# Mutating an antibody Fv against a GST N-terminal domain-containing protein

The target was a GST N-terminal domain-containing protein from a Chloroflexota bacterium: MDNADEAVLYGSDESLESTAMVALLNELGVQFEYRRVDRDPAAMREWEQLDGERVPLLRMGKYAIVHGLDRVKVQQLFGWVGC

The starting Fv, numbered sequentially along each chain, was: VH: EVQLVESGGGLVQPGGSLRLSCAASGFTLSSHIMNWVRQAPGKGLEWVGEILKKKKPPTTHYAESVKGRFTISRDDSKNSLYLQMNSLKTEDTAVYYCARVNVIFTDLLDLSENFDPWGQGTTVTVSS VL: DIVMTQTPLSLSVTPGQPASISCKSSQSLLKSTNNYLLNWVLQKPGQSPQRLIYEASNRFSGVPDRFSGSGSGTDFTLKISRVEAEDVGVYYCMQTLEEYTFGQGTKLEIK

Modelled complex:
């Protein structure tokens, strides 16, 4: 039923925090699209429009933006959805 | 009042150079991606290029027709955008607009962009 | 490069009658979600361009509800249900998927 992505993650190949965020989202069962700011000019542009200053940056829905690897905020946004 | 005012247009010979300015008021330029768009006499709108906002120096992108000849820069301390035009050709004759990029965040996972405001335009005429 | 093609290039309409403008892109304007990154822009005589529609079908604040956008993939339409004198100008479709490209414009006149 819910095959659509729940979030977009902006990251880069060289970022250990981006890799850790991917692992966290997978552990939480979150469906997401990964966009590479280091490879894709469109992703870089989107990241800047979201006021990105570092990777990772997670966007969920209209207003939920998580800057950096903020495990607590990510778990608050997704960790309770399994109810 | 949010406003953009272009200046620096004029008559120039082919091969010449010209620098356009775009002064922003009523908003902070550093918070926005900015664009130049031109309109040749009696013709439609043509995107010229963009300058992003976060990196130092800011990333720029250009239409193929101007790449290598035009350079966009910004001076956020002066709330101003610039277009340096070199090796001008007669086909560069146009009204040049600067435009601010706005972003709409939706429940969908993507961003929607639009231009608002646009400046009033400044006219560049390249003629021998 | 994404090429944007508008038809018709010129349209003359009796006040109160509907108008329809077609815009076709050389490739799909679908982003990674169900969003089509197609905007409509109006340039009234002697004025700078102004925004009308975003994501194919959403009106900006202050745009009358007689304007509606539709379409998907590569085919998009702007409709004006009842044309008024203030609607005169040149209408451009504009893709925002890969940088920006405008259609050629459609000049709307009152006859």
């Amino acid at each position: 039923m819910d095959n659509a992505d729940e979030a977009v993650l902006y990251g880069s190949d060289e970022s250990l925090e981006s890799t850790a965020m991917v692992a966290l989202l997978n552990e939480l069962g979150v469906q997401f699209e990964y966009r590479r700011v280091d490879r894709d000019p469109a992703a870089m542009r989107e990241w800047e429009q979201l006021d990105g200053e570092r990777v990772p940056l997670l966007r969920m829905g209209k207003y939920a933006i998580v800057h950096g690897l903020d495990r607590v905020k990510v778990q608050q946004l997704f960790g309770w959805v399994g109810c | 009042e949010v406003q953009l005012v272009e200046s620096g247009g004029g008559l120039v010979q082919p091969g010449g150079s010209l620098r356009l300015s775009c002064a922003a008021s009523g908003f902070t330029l550093s918070s926005h991606i900015m664009n130049w768009v031109r309109q040749a006499p009696g013709k439609g709108l043509e995107w010229v290029g963009e300058i992003l906002k976060k990196k130092k120096p800011p990333t720029t992108h250009y239409a193929e027709s101007v790449k290598g000849r035009f350079t966009i820069s910004r001076d956020d301390s002066k709330n101003s955008l610039y277009l340096q035009m070199n090796s001008l050709k007669t086909e560069d004759t146009a009204v040049y607009y600067c435009a601010r990029v706005n972003v709409i965040f939706t429940d969908l996972l993507d961003l929607s962009e639009n231009f608002d405001p646009w400046g009033q335009g400044t006219t560049v005429t390249v003629s021998s | 490069d994404i090429v944007m093609t508008q038809t018709p290039l010129s349209l003359s309409v009796t006040p109160g009658q509907p108008a329809s403008i077609s815009c076709k892109s050389s490739q799909s304007l679908l982003k990674s979600t169900n969003n089509y990154l197609l905007n409509w822009v109006l340039q009234k005589p002697g004025q700078s361009p102004q925004r009308l529609i975003y994501e194919a079908s959403n009106r900006f604040s202050g745009v009358p509800d007689r304007f509606s956008g539709s379409g998907s993939g590569t085919d998009f339409t702007l409709k004006i249900s009842r044309v008024e004198a203030e609607d005169v100008g040149v209408y451009y479709c504009m893709q925002t998927l890969e940088e920006y490209t405008f259609g050629q414009g459609t000049k709307l006149e009152i006859k």

Nothing here was measured: every structure and every effect on binding was a computed prediction.

1. VL K31N was predicted to bind far worse than the starting design, which remained the baseline. The lysine had formed a salt bridge with target E46, despite lying near the like charge of target R35. The mutant could not be placed reliably on the target, but the shorter, neutral asparagine probably gave up the hold on E46.

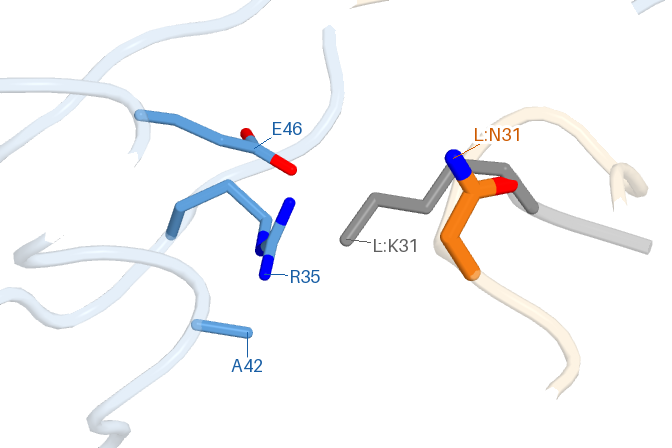
VL K31N near target R35, A42 and E46, with the old side chain in gray, the new one in orange and the target's residues in blue. Each close-up shows one of several predicted models, with close polar atoms joined by dashes; a bond that most other predictions lack is treated as absent in the text.

2. With VH K54N/VL Y100E, computed binding went down, and the pair was dropped. VH K54, in CDR-H2, had rested against target E48 and formed a salt bridge with target D51. VL Y100, in CDR-L3, had lain against target R45 and hydrogen-bonded to it. No dependable model of the new complex emerged, so the cost could have come from losing the positive charge, the aromatic ring or both.

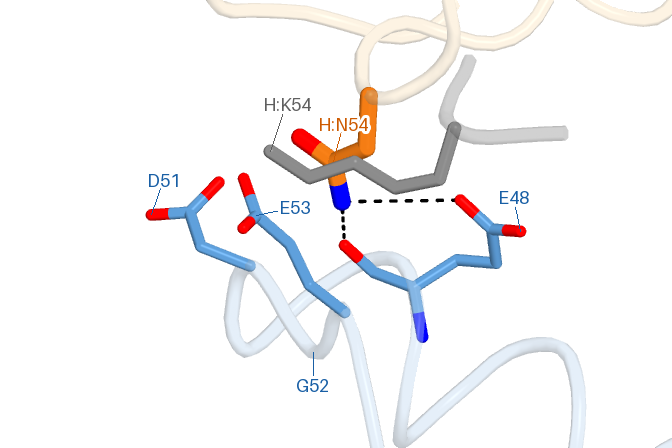
VH K54N beside target E48, D51, G52 and E53.

3. The CDR-H3 mutant VH V101I/T106S was predicted to be harmful and was not kept. VH V101 had only grazed target Q49, and VH T106 had made no lasting contact with the target. Both changes were conservative and the mutant's position was uncertain, so the contacts did not explain this result.

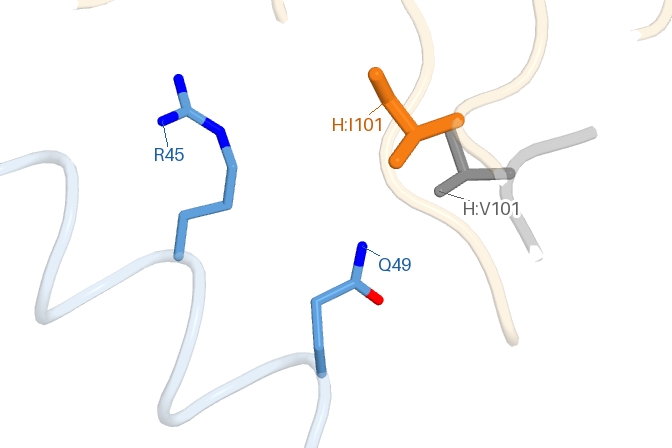
VH V101I with target R45 and Q49.

4. VH E50I/E113Q was predicted to destabilize the complex severely, leaving the baseline as it was. Both glutamates had formed salt bridges with R45 on a target helix, and VH E113 had also hydrogen-bonded to target Q49. The new contacts could not be established, but removing both negative charges around that arginine was a likely cause.

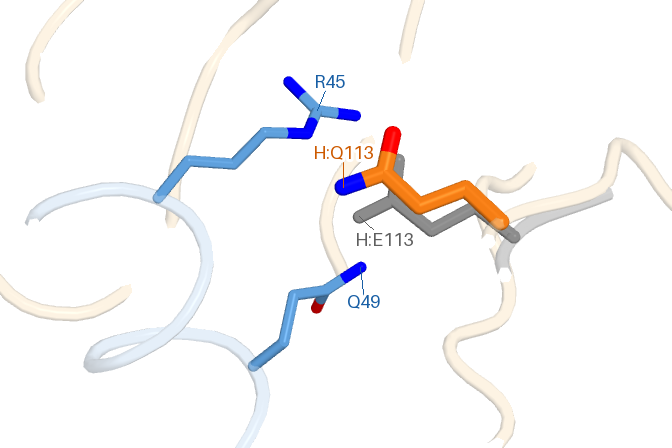
VH E113Q near target R45 and Q49, with the mutant laid onto the baseline's pose.

5. Computed binding also fell for VH L111W/E113D, which was set aside. VH L111 had nestled against target E46 and L50, while VH E113 had engaged target R45 and Q49. Tryptophan may have been too bulky, or aspartate too short despite keeping the charge; without a trustworthy structure, neither idea could be checked.

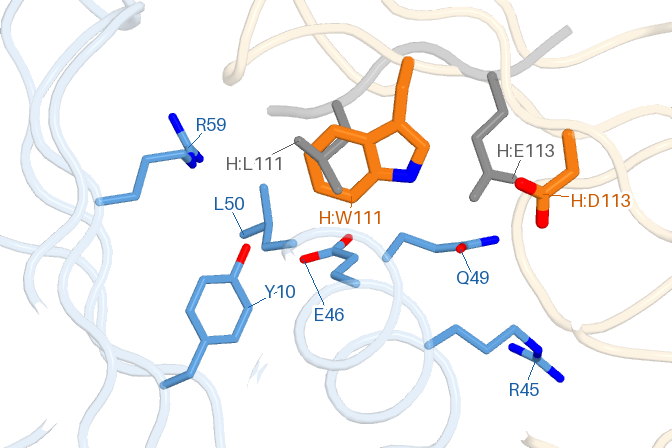
VH L111W/E113D among target R45, E46, Q49, L50 and R59.

6. VH K54T/L111N was predicted to be highly damaging and was discarded. Threonine lacked the charge that had paired VH K54 with target D51, and asparagine put a polar amide where VH L111 had met the hydrophobic target L50. Either loss could have mattered, and how this mutant would sit on the target remained unresolved.

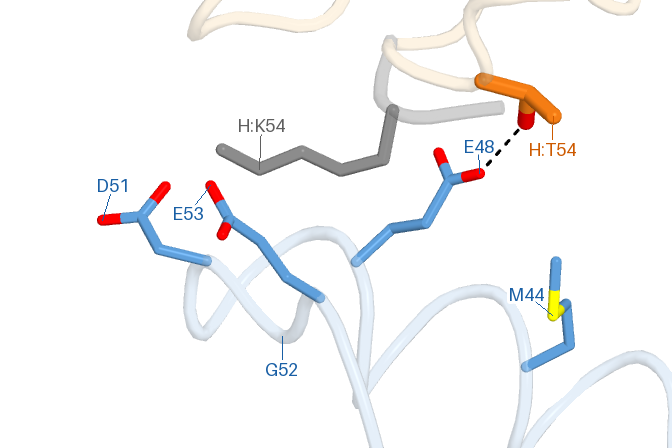
VH K54T with target M44, E48, D51 and E53.

7. VL S32Y was predicted to be tolerated, with about the same binding, and the baseline kept its serine. That serine had hydrogen-bonded to target E33 and R35; tyrosine instead lay against target R35 and E46 and hydrogen-bonded to the latter. Elsewhere, VH K53 gained contacts with target Q49, while VH K53 and K54 lost backbone hydrogen bonds to target E48. Gains and losses appeared to cancel.

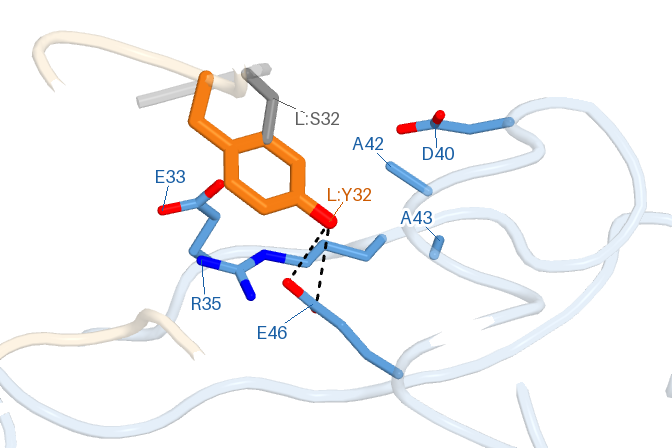
VL S32Y near target E33, R35 and E46, with the old binder laid onto the new pose.

8. VL K31R/S32G was predicted to bind better and became the baseline. Arginine preserved the salt bridge with target E46 and added packing against target R35, despite their like charges. Glycine gave up the serine's hydrogen bonds, while the backbone of VL E98 gained one to target R45. The arginine's broad, flat end may have supplied useful surface, although the effects of the two mutations were not separated.

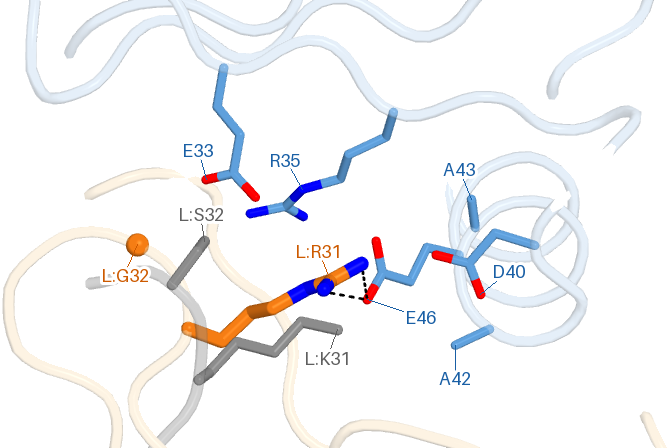
VL K31R/S32G beside target E33, R35, D40 and E46.

9. For VH T28E/VL R31Y, computed binding went down, and neither mutation was adopted. VH position 28 stayed out of regular contact with the target before and after. The tyrosine traded the salt bridge with target E46 for a hydrogen bond, made another to the backbone of target A43, and fitted against target R35, A42, A43 and E46. These plausible contacts gave no clear reason for the decline.

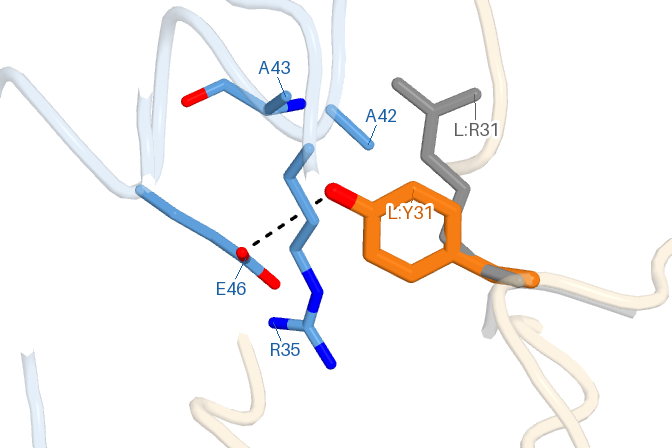
VL R31Y with target R35, A42, A43 and E46, the old binder laid onto the new pose.

10. VL N35R/E99H was predicted to be advantageous, and both mutations joined the baseline. Neither original residue had touched the target consistently. VL H99 now leaned on target P41, whereas VL R35 came close to the like charge of target R35. VH D110 and L111 gained packing against target R59 and Q49, respectively, though VH K54 and F105 each lost a contact. The histidine's new packing may have helped, but it was not tested alone.

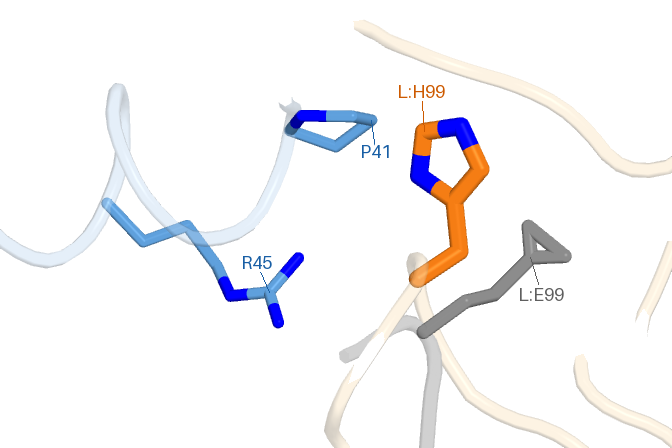
VL E99H next to target P41 and R45.

11. VL R31Y, this time alone, was predicted to stabilize the complex and was carried forward. The arginine's salt bridges with target D40 and E46 gave way to a ring lying against target R35, A42 and E46, with hydrogen bonds to E46 and the target A43 backbone. Elsewhere, VH E113 gained a hydrogen bond to target Q49, and VH E50 lost its salt bridge with target R45. The contrast with mutant 9 could have reflected either the absence of VH T28E or the changed baseline, whose VL R35 could take over the charge pairing with target E46.

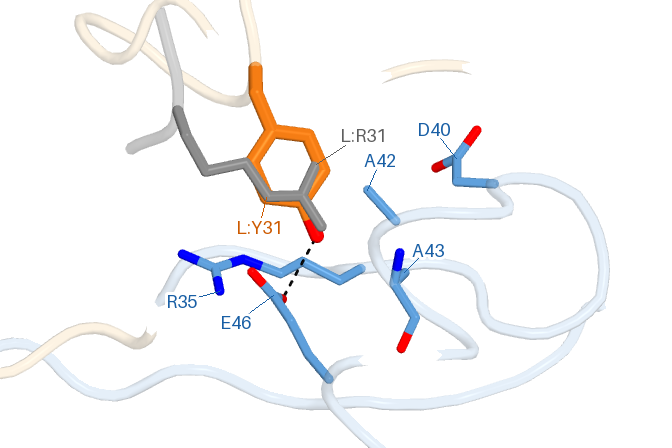
VL R31Y among target R35, D40, A42, A43 and E46.

12. VH L52R/VL Y100D was predicted to bind much worse and was rejected. VH L52 had covered target M44 and E48, and VL Y100 had held target R45 through packing and a hydrogen bond. The mutant settled into no convincing arrangement. Although the new charges looked complementary to target E48 and R45, they presumably could not replace the close fit of the original side chains.

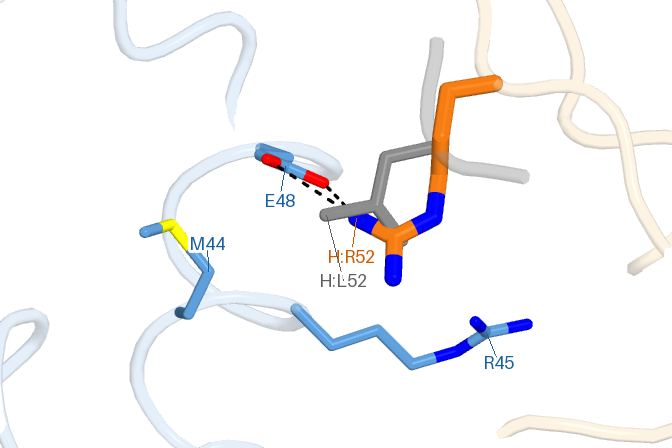
VH L52R beside target M44, R45 and E48.

13. Computed binding dropped sharply with VH I33V/VL G32V, so the baseline stood. VH I33 had packed against target R45 and Q49, which the shorter valine scarcely reached, and VH L111 and E113 also lost contacts with that glutamine. VL V32 gained packing against target E33 and R35. A looser fit around target Q49 was one possible cause; strain from replacing a flexible glycine with a branched residue was another.

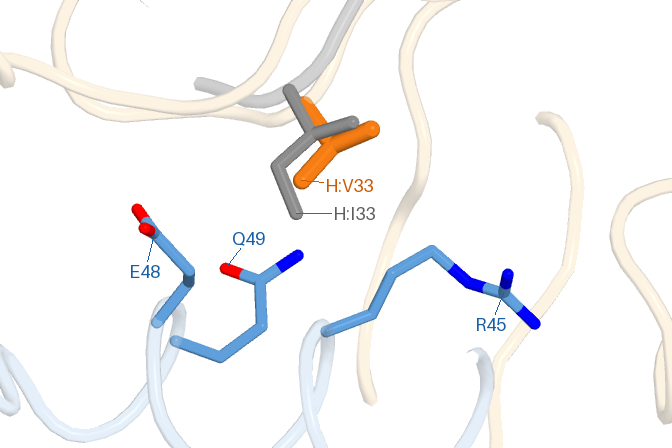
VH I33V with target R45, E48 and Q49.

14. VH V103A/VL R35F was predicted to be very harmful and went no further. Alanine still touched target Q49, as valine had. Phenylalanine, however, lost the salt bridge between VL R35 and target E46 and only brushed target R35. VH D110 also lost its salt bridge with target R59. The missing charge pairs offered a reasonable explanation, though a cost from the smaller alanine could not be excluded.

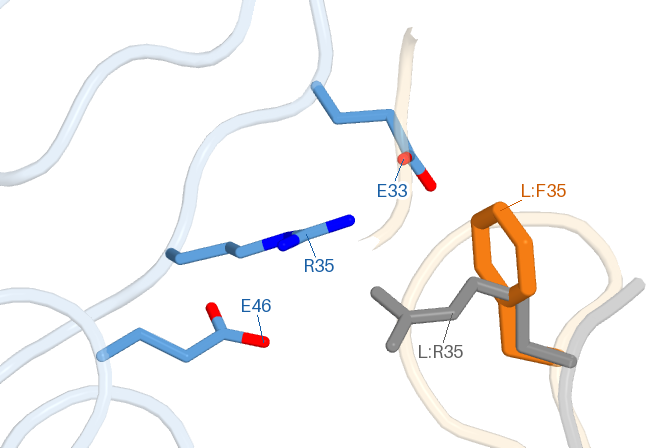
VL R35F near target E33, R35 and E46.

15. The single mutation VH L111E was predicted to be damaging, and leucine was retained. It had been tucked against target Q49, L50 and R59, whereas glutamate made only glancing contact with target E46, Q49 and L50. The hydrogen bond from VH E113 to target Q49 also disappeared. A carboxylate probably suited neither the hydrophobic L50 nor the acidic E46 of the target.

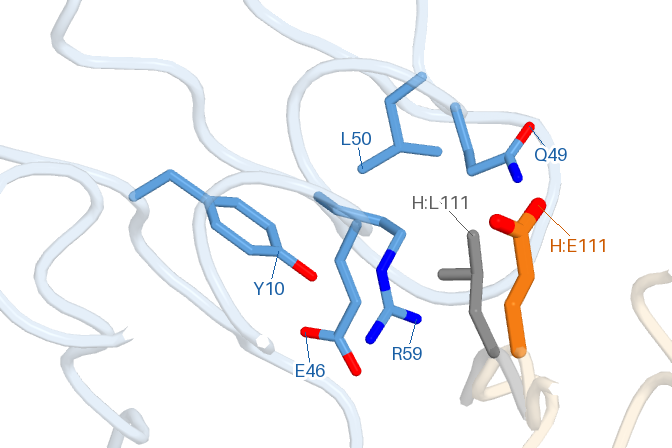
VH L111E among target Y10, E46, Q49, L50 and R59.

16. VH V103N/E113W was predicted to destabilize the complex greatly and was not taken up. Asparagine kept the packing against target Q49 and added a hydrogen bond. Tryptophan spread over target R45, E46 and Q49, but lacked the glutamate's salt bridge and hydrogen bond. With VH E50 already disengaged in the baseline, leaving target R45 without an acidic partner may have outweighed the added contacts.

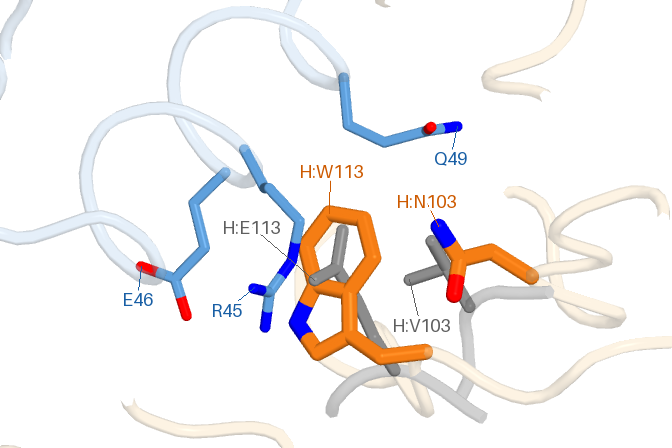
VH V103N/E113W with target R45, E46 and Q49.

17. With VH L52G/D110R, computed binding went down steeply, and the baseline was unchanged. Glycine removed the side chain that had lain against target M44 and E48, and nearby VH K54 lost its hold on target E48. VH D110 had formed salt bridges with target R35 and R59; arginine reversed that charge and hardly met the target. Lost packing and charge repulsion could each have contributed.

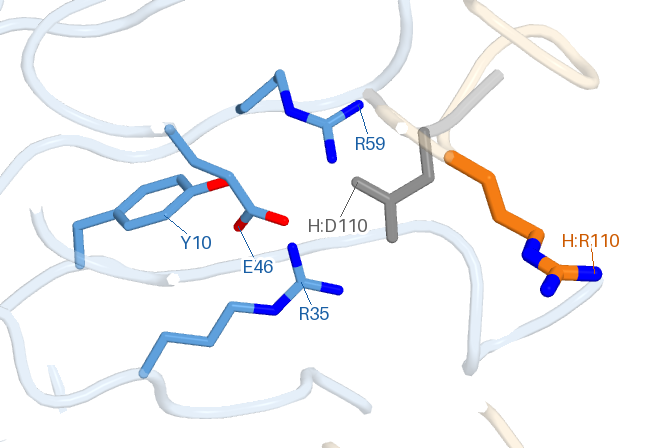
VH D110R near target Y10, R35, E46 and R59.

The best design overall was mutant 11, which carried VL K31Y/S32G/N35R/E99H relative to the start and an unchanged VH. It was predicted to bind far better than the starting design, with moderate confidence in the modelled interface.

Its sequence was: VH: EVQLVESGGGLVQPGGSLRLSCAASGFTLSSHIMNWVRQAPGKGLEWVGEILKKKKPPTTHYAESVKGRFTISRDDSKNSLYLQMNSLKTEDTAVYYCARVNVIFTDLLDLSENFDPWGQGTTVTVSS VL: DIVMTQTPLSLSVTPGQPASISCKSSQSLLYGTNRYLLNWVLQKPGQSPQRLIYEASNRFSGVPDRFSGSGSGTDFTLKISRVEAEDVGVYYCMQTLEHYTFGQGTKLEIK

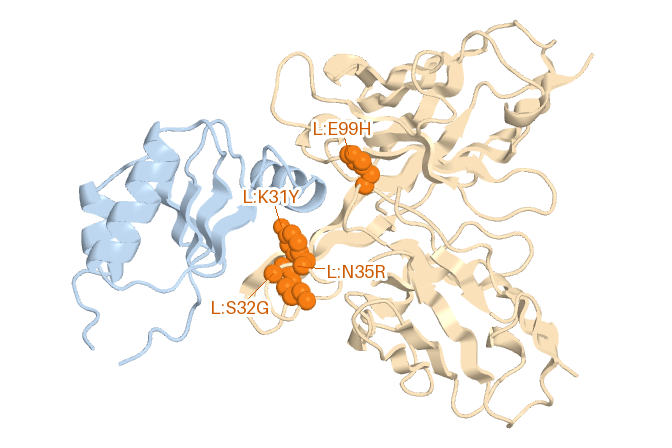
The whole final complex, with the target in pale blue, the binder in pale orange and the side chains that differ from the start as orange spheres.

The predictions favored a binder that gripped the target helix from P41 to L50 with both close packing and paired charges. In VL, position 31 needed a side chain that could reach target E46: lysine, arginine and tyrosine all did, and tyrosine was preferred in the final setting. Glycine at VL 32, arginine at VL 35 facing target E46, and histidine at VL 99 against target P41 accompanied it, though each was favored only as part of a pair.

The rest of the modelled interface rested on acidic VH E113 and aromatic VL Y100 at target R45, acidic VH D110 between target R35 and R59, and basic VH K54 beside target D51 and E53. Hydrophobic VH I33, L52, V103 and L111 covered the helix around target M44, R45, E48, Q49 and L50. Of these binder positions, only VH L111 was tested alone, so the other preferences were inferred from contacts and double mutants.

The predictions argued against a short polar residue at VL 31 or a negative charge at VH 111. With less certainty about individual positions, they also disfavored trimming the hydrophobic side chains, replacing VL Y100 with an acid, and neutralizing or reversing the charges that faced the target's arginines.